The target was the basal-body rod modification protein FlgD from Hyphomicrobiales, possibly a single domain of it.

Target sequence: MAVDATSSVTSSTSTSSSSSAQSKATLNYDNFLQLLIAQMKNQDPTDPMDASEQVAQLATFSQVEQTIQTNTKLDTLLASSSLTQASSYVGKYMESADGTVKGVIDSVKVYSDGIIATTTDGDKILVQAGITVADEAPSSSS

Starting nanobody, numbered sequentially along the chain: QVQLVESGGGLVQAEGSLRLSCLVSGDISIYLLMGWYRQAPGKQREFVARIFVDGSTQYADSVRGRFTISKDNSKKTLYLQMGSLQPEDTAVYYCRLEGASSYWGQGTQVTVSS

The predicted pose of the binder on its target:
């Protein structure tokens, strides 16, 4: 098979999702056509809003499916970008957003919802807006 | 639509105990960080305790050894067991959930009488 990457994609949920979205788009067109034919048989020529509403409903349904696909791809891209950012934190000094935890980062773990850094002392910090990151801990004479 | 509802607050005598609960409702299947904060009248809201998705916990120095945070993922509930309560623990206690977004509960009043 000349599709090693495709074979991997074929066995993955992502390939199924893409194929399912294409199949759903085809089914939506068929359903729209059936609705259009039914409307033409029973259409009151003095009320054209029914056809416009049907087109709007079909467009809305197709938009929702495309939005779902887009959001899935965005989640994948964000996860990859988060891993790159997370690797840059290892060895850095970090303070939590509320200032209650600080230390040098020993490791990081990327979750779908964010990044959790672990200090060399075993403390954990949620990576979020308001953290402080520096190459070294601030000097302290105390 | 995520909602946090605290319960279990009330009036208790010094050296007493209370257990606070925080029920999470909505479309969240994983919680990276859940915690409790408190705000006494005229003071800034302060950290009390937090629990991470892996079960790791952190406590403010003022409550370490007296309070215990825990969670039950099947019930989507966060708990704070408060022991050896003192009048300075009097505050409104807030549940917080953090991850991709941050959410706060409405708060529950805890009053410790001497």
């Amino acid at each position: 098979m000349a599709v090693d990457a495709t074979s991997s994609v074929t066995s993955s949920t992502s390939t199924s999702s893409s194929s399912s979205a294409q199949s759903k788009a085809t089914l939506n067109y068929d359903n729209f056509l059936q609705l259009l034919i039914a409307q033409m048989k029973n259409q009151d020529p003095t009320d054209p809003m029914d056809a416009s509403e049907q087109v709007a409903q079909l467009a809305t349904f197709s938009q929702v499916e495309q939005t779902i696909q887009t959001n899935t791809k965005l989640d994948t891209l964000l996860a990859s970008s988060s891993l790159t950012q997370a690797s840059s934190y290892v060895g850095k000094y970090m303070e939590s957003a509320d200032g209650t935890v600080k230390g040098v980062i020993d490791s990081v773990k990327v979750y779908s919802d964010g990044i959790i850094a672990t200090t060399t002392d075993g403390d954990k910090i949620l990576v979020q807006a308001g953290i402080t990151v520096a190459d070294e801990a601030p000097s302290s004479s105390s | 639509q995520v909602q946090l509802v605290e319960s279990g607050g009330g009036l208790v005598q010094a050296e007493g105990s209370l257990r606070l609960s925080c029920l999470v409702s909505g479309d969240i299947s994983i919680y990276l960080l859940m915690g409790w904060y408190r705000q006494a009248p005229g003071k800034q809201r302060e950290f009390v305790a937090r629990i991470f998705v892996d079960g790791s916990t952190q406590y403010a120095d003022s409550v370490r050894g007296r309070f215990t945070i825990s969670k039950d993922n099947s019930k989507k509930t966060l708990y704070l067991q408060m022991g050896s309560l003192q009048p300075e623990d009097t505050a409104v206690y807030y549940c917080r959930l953090e991850g991709a977004s941050s959410y706060w509960g409405q708060g529950t009043q805890v009053t410790v009488s001497s």

All structures and effects on binding described here were computed, not measured.

The first candidate, G99→S in the nanobody's CDR3, ranked about level with the starting design. The glycine had only grazed target D113 and L126, whereas serine formed a hydrogen bond to D113, and the binder's framework Y37 gained one to target D98. These bonds brought no clear predicted benefit, and the glycine stayed.

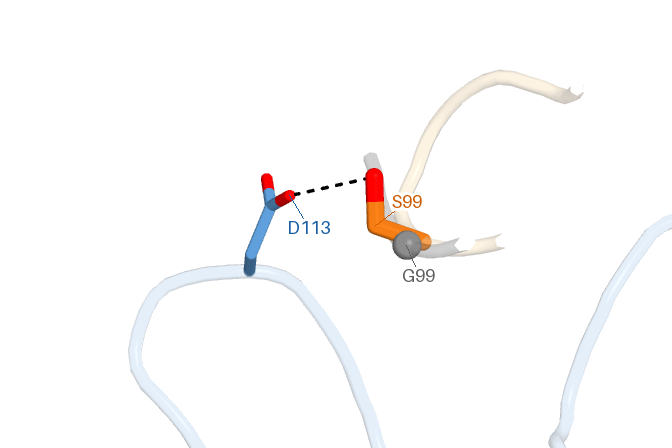
G99→S beside target D113, with the old side chain in gray, the new one in orange and target residues in blue. Here and below, any dashes link polar atoms that lie close in one sampled model; the description keeps to bonds found in a majority of the models.

The CDR2 pair F52→I/Q58→G came out far behind in the prediction and was dropped. In the parent sequence, F52 lay against target strand residues I116 and K124, and Q58 hydrogen-bonded to the K124 backbone. The candidate could not be placed reliably on the target. Losing the aromatic ring, the hydrogen bond or both may have been responsible.

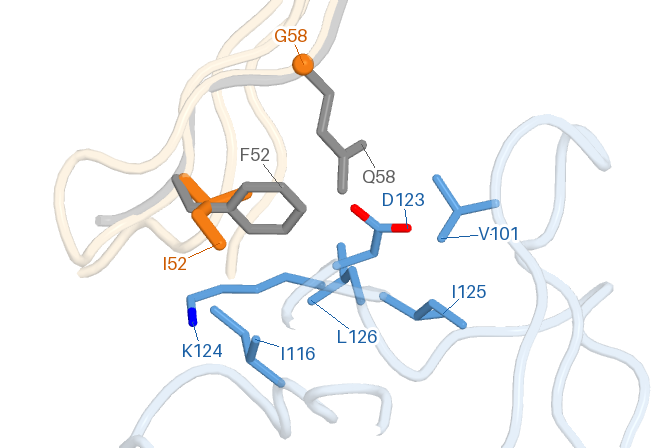
F52→I/Q58→G overlaid on the earlier design's pose, near target I116, D123 and K124.

With R50→Q, also in CDR2, predicted affinity decreased sharply. The arginine had formed a salt bridge with D98 and a hydrogen bond with T100, both in a target loop. No dependable pose emerged, but a shorter, neutral glutamine could not have preserved the charge pairing. R50 was kept.

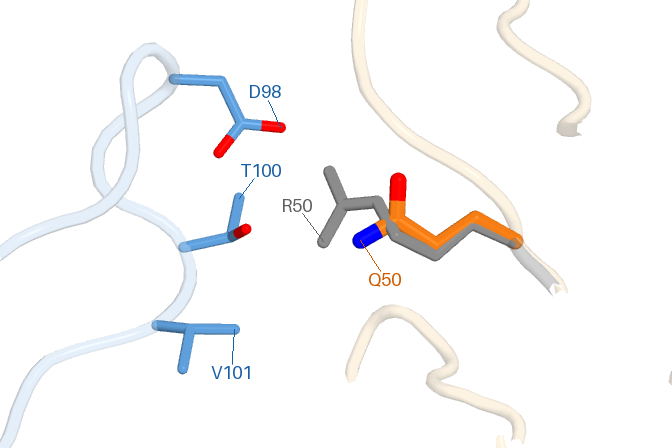
R50→Q overlaid on the earlier design's pose, with target D98, T100 and V101.

The Q58→R candidate ranked lower than the parent sequence and was set aside. Its binding geometry was uncertain. Glutamine's amide had reached the backbone of target K124, and a longer, positively charged side chain may have been a poor match so near that lysine.

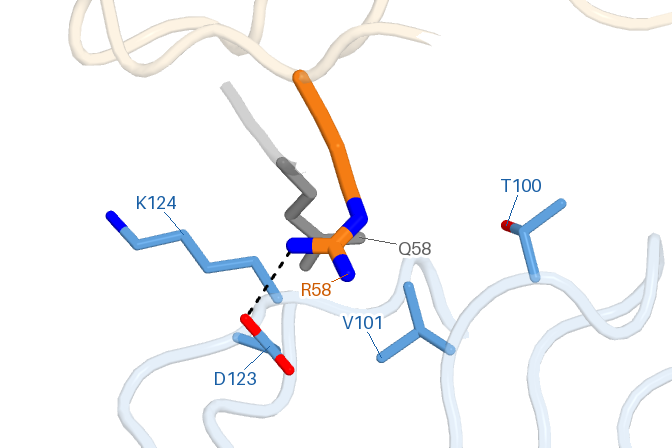
Q58→R with target T100, V101, D123 and K124.

R50→H was expected to give a weaker binder, so arginine again stayed. The model settled on no trustworthy arrangement. Histidine is shorter and mostly uncharged at neutral pH, so it probably could not reproduce arginine's bonds to target D98 and T100.

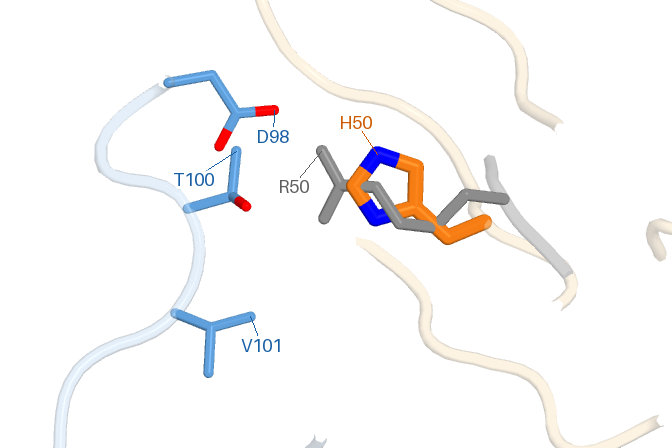
R50→H with target D98, T100 and V101.

The CDR2 mutation V53→S made binding less likely, by the model, and was not retained. Valine had rested against the ring of Y111, on a target strand. A small polar serine would offer that ring less hydrophobic surface, although there was no reliable complex to confirm this explanation.

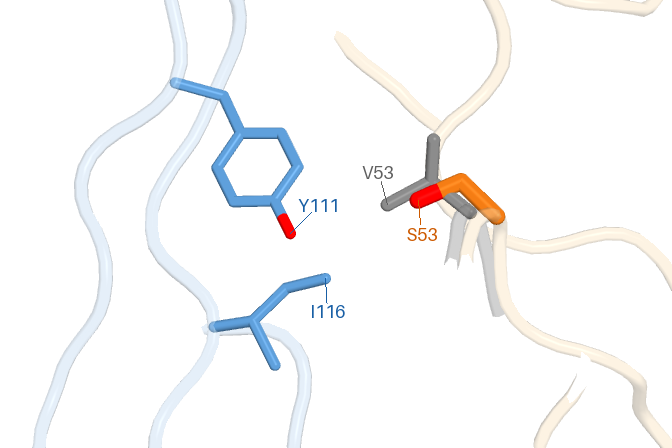
V53→S near target Y111 and I116.

In CDR3, E98→D/A100→R came out ahead in the prediction and became the parent sequence. The binder's new D98 kept glutamate's contact with target L126 and its hydrogen bond to Q128. R100 only brushed target D113, where alanine had packed and made a backbone hydrogen bond. Elsewhere, binder Y37 gained a hydrogen bond to target D98, and binder L32 lost contact with target I116. These shifts did not readily explain the gain, and neither mutation could be credited alone.

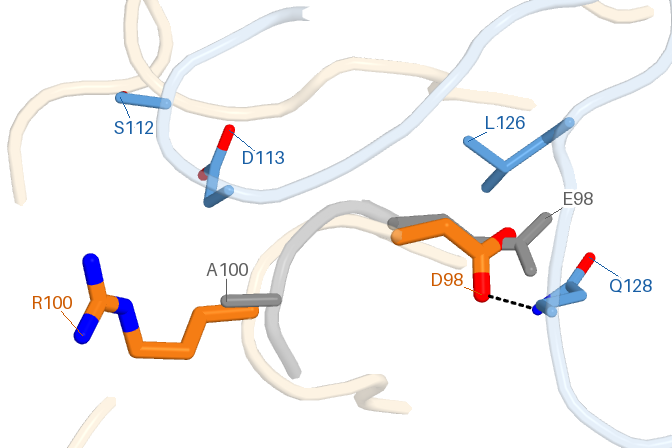
E98→D/A100→R with target S112, D113, L126 and Q128.

Predicted affinity was essentially unchanged by S56→A in CDR2. Alanine sat against target K124, which serine had scarcely reached in this comparison. The small added contact apparently counted for little, and the mutation was not carried forward.

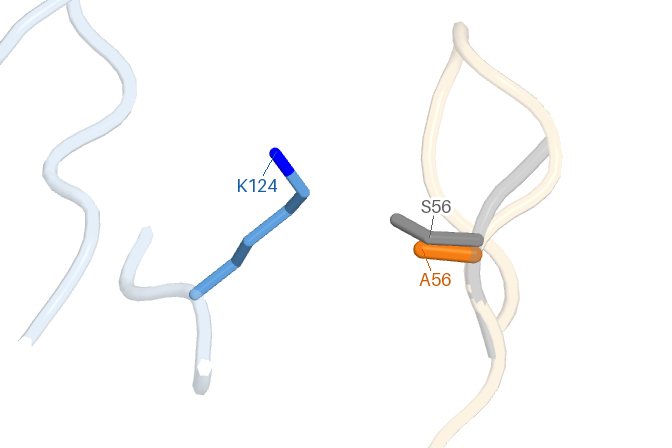
S56→A beside target K124.

The CDR1 candidate L32→M ranked higher and took over as the parent sequence. Methionine touched the same target residues as leucine: Y111, D113, G114 and L126. Its longer, more flexible chain may have fitted this patch more closely, but the contacts alone did not show why it was preferred.

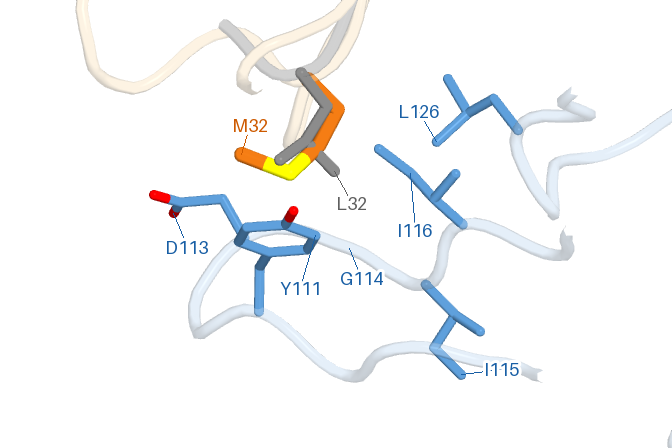
L32→M among target Y111, D113, G114, I116 and L126.

M32→L/L33→F was expected to be a much weaker binder and was discarded. It yielded no credible pose. The pair undid the preceding gain and put a bulky ring where binder L33 had met target L126. Crowding there may have added to the cost of losing methionine, though L33→F was not tried alone.

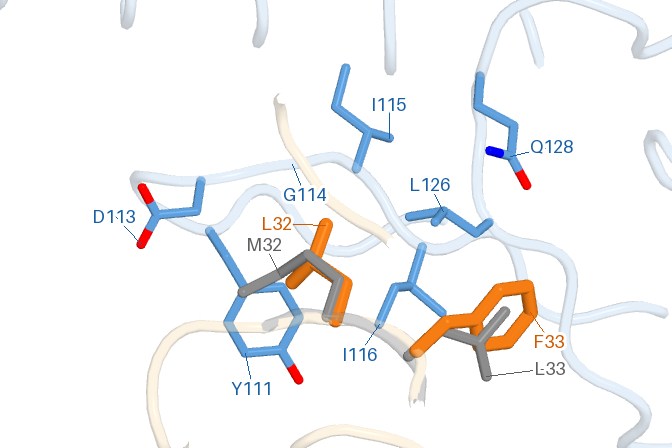
M32→L/L33→F overlaid on the earlier design's pose, near target Y111, G114, L126 and Q128.

With S56→Y, predicted affinity increased, and this candidate became the parent sequence. In the preceding parent's model, serine had touched and hydrogen-bonded to target K124. Tyrosine lay against both D123 and K124 and hydrogen-bonded to D123, while binder Q58 gained its own bond to that aspartate. The ring's broader coverage of this target strand plausibly accounted for the improvement.

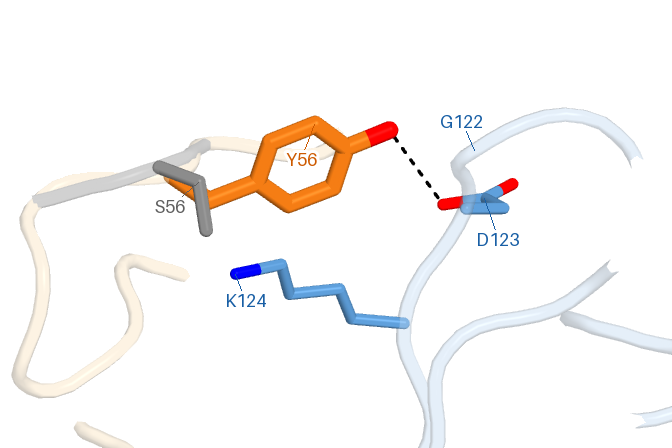
S56→Y alongside target G122, D123 and K124.

Y56→R ranked far lower, leaving tyrosine in place. Arginine might in principle have paired with target D123, but no convincing complex was predicted. It gave up the ring that had covered D123 and K124, and its charge may have been repelled by the lysine.

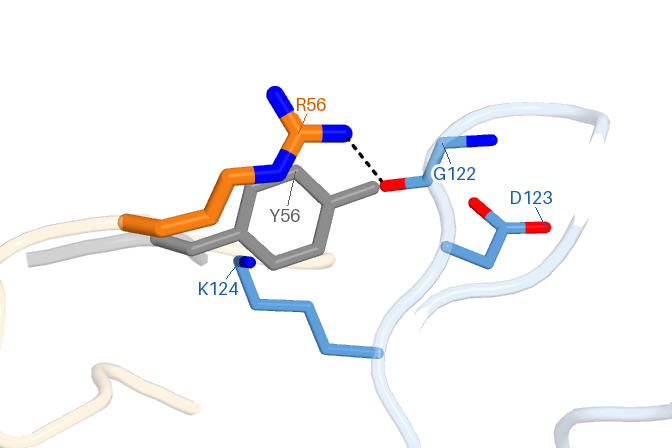
Y56→R alongside target G122, D123 and K124.

The Q58→N candidate came out about even with the parent sequence and was not adopted. The shorter amide lost the hydrogen bonds to target D123 and the K124 backbone, and only skimmed V101. Those bonds therefore seemed dispensable, at least with binder Y56 present.

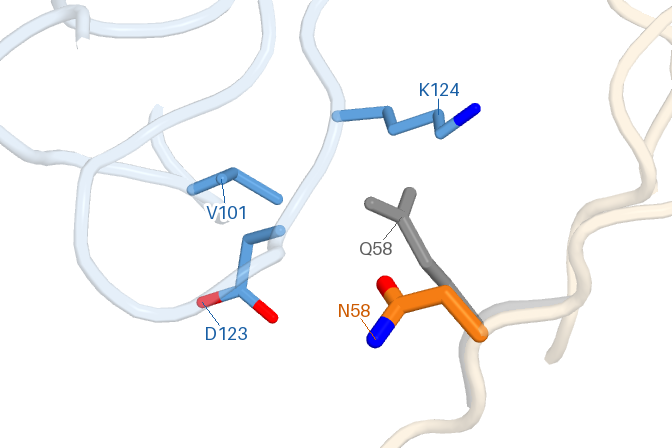
Q58→N with target V101, D123 and K124.

In CDR1, L33→M left the nanobody about as likely to bind, by the model. Both side chains leaned on target L126, suggesting that either aliphatic residue could supply this contact. Leucine was retained.

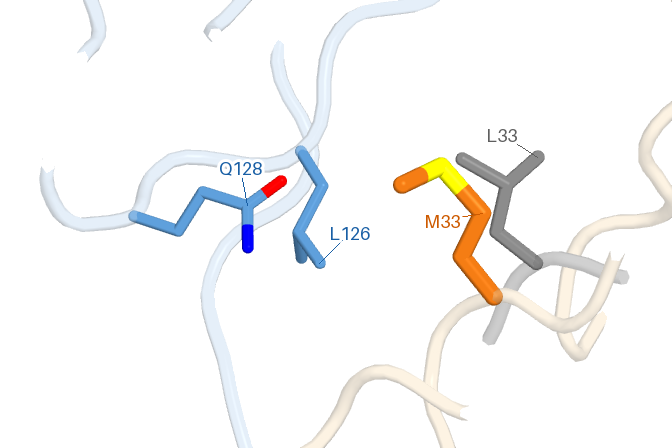
L33→M near target L126 and Q128.

The CDR2 mutation D54→Y caused a large decrease in predicted affinity and was rejected. Tyrosine traded the salt bridge with target K124 for packing against Y111 and I116, and binder M32 also reached I116. Meanwhile, binder V53 lost target Y111, binder Q58 lost its bond to target D123, and binder D98 lost target L126. The new hydrophobic contacts apparently could not offset the missing charge pair and these wider disturbances.

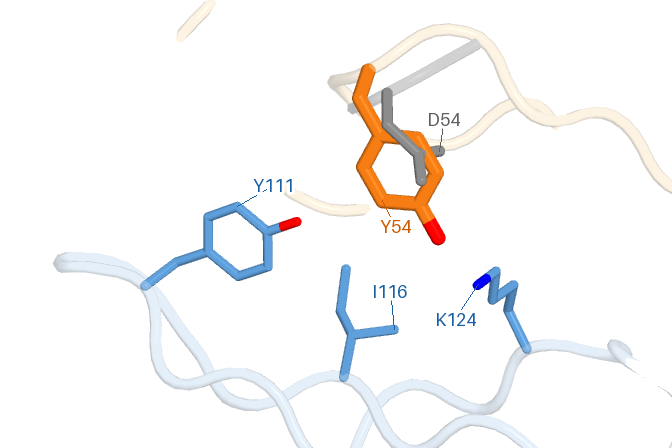
D54→Y with target Y111, I116 and K124.

V53→I/Y56→F ranked alongside the parent sequence, which stayed as it was. Isoleucine still met target Y111, and phenylalanine still covered D123 and K124, without tyrosine's hydrogen bond. Binder M32 gained contact with target I116, while binder R100 lost a bond to the target S112 backbone. The ring at position 56 may thus have mattered more than its hydroxyl, although the two mutations could have offset each other.

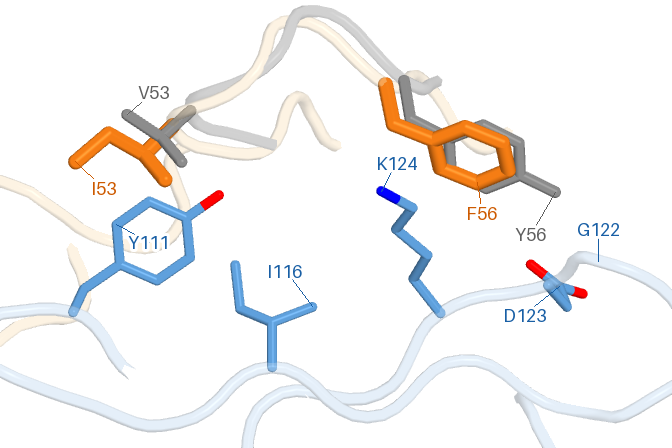
V53→I/Y56→F with target Y111, I116, D123 and K124.

Y56→M came out behind in the prediction and was not kept. Methionine held on to target K124 but not D123, and binder Q58 also lost its bond to D123. New packing of binder Y37 against target D98 and a salt bridge from binder R100 to target D75 evidently did not compensate. This again suggested that a ring suited position 56.

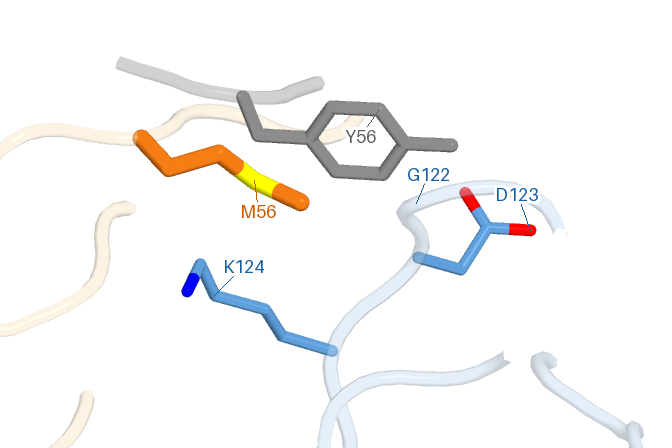
Y56→M alongside target G122, D123 and K124.

By the model, R50→L/Q58→Y was much less likely to bind, and it was dropped. Its position on the target was unresolved. Leucine could not make arginine's polar bonds to target D98 and T100, and tyrosine replaced the amide that had bonded to D123 and K124. The result agreed with the other R50 replacements, but the two effects could not be separated.

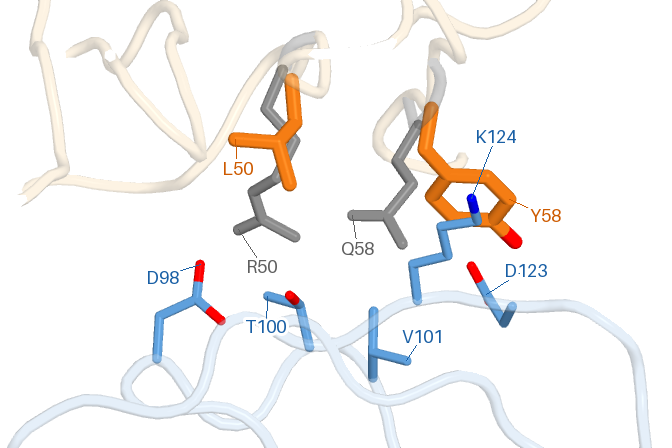
R50→L/Q58→Y overlaid on the earlier design's pose, near target D98, T100, D123 and K124.

The best design overall carried L32→M/S56→Y/E98→D/A100→R. It ranked far higher than the starting nanobody, and its interface was predicted with confidence.

Final sequence: QVQLVESGGGLVQAEGSLRLSCLVSGDISIYMLMGWYRQAPGKQREFVARIFVDGYTQYADSVRGRFTISKDNSKKTLYLQMGSLQPEDTAVYYCRLDGRSSYWGQGTQVTVSS

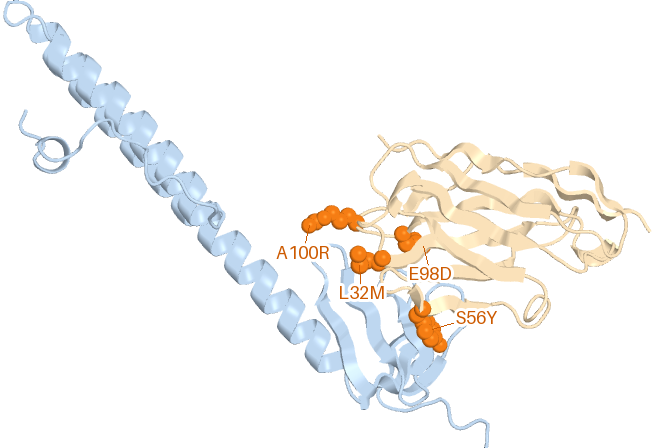
The final complex, with the target in pale blue, the binder in pale orange and side chains that differ from the start as orange spheres.

For this target, the predictions favored a hydrophobic patch supported by matched charges. Binder M32, L33, F52 and V53 together covered target Y111, I116 and L126, with methionine preferred to leucine at 32 and either accepted at 33. Binder R50 paired with target D98 and binder D54 with target K124, and every candidate that replaced either ranked lower. Position 56 did best with an aromatic ring across target D123 and K124, while 58 accepted glutamine or asparagine.

In CDR3, the predictions favored D98 and R100 as a pair. In the final model, the aspartate met target L126 and Q128, and the arginine formed a salt bridge with target D113 and a hydrogen bond to the S112 backbone. Framework Y37 and F47 contacted target D98 and T100, respectively, but were never varied. Besides breaking the CDR2 salt bridges, the changes to avoid on this evidence were arginine at 56 or 58, methionine at 56, serine at 53, and the combinations F52→I/Q58→G and M32→L/L33→F.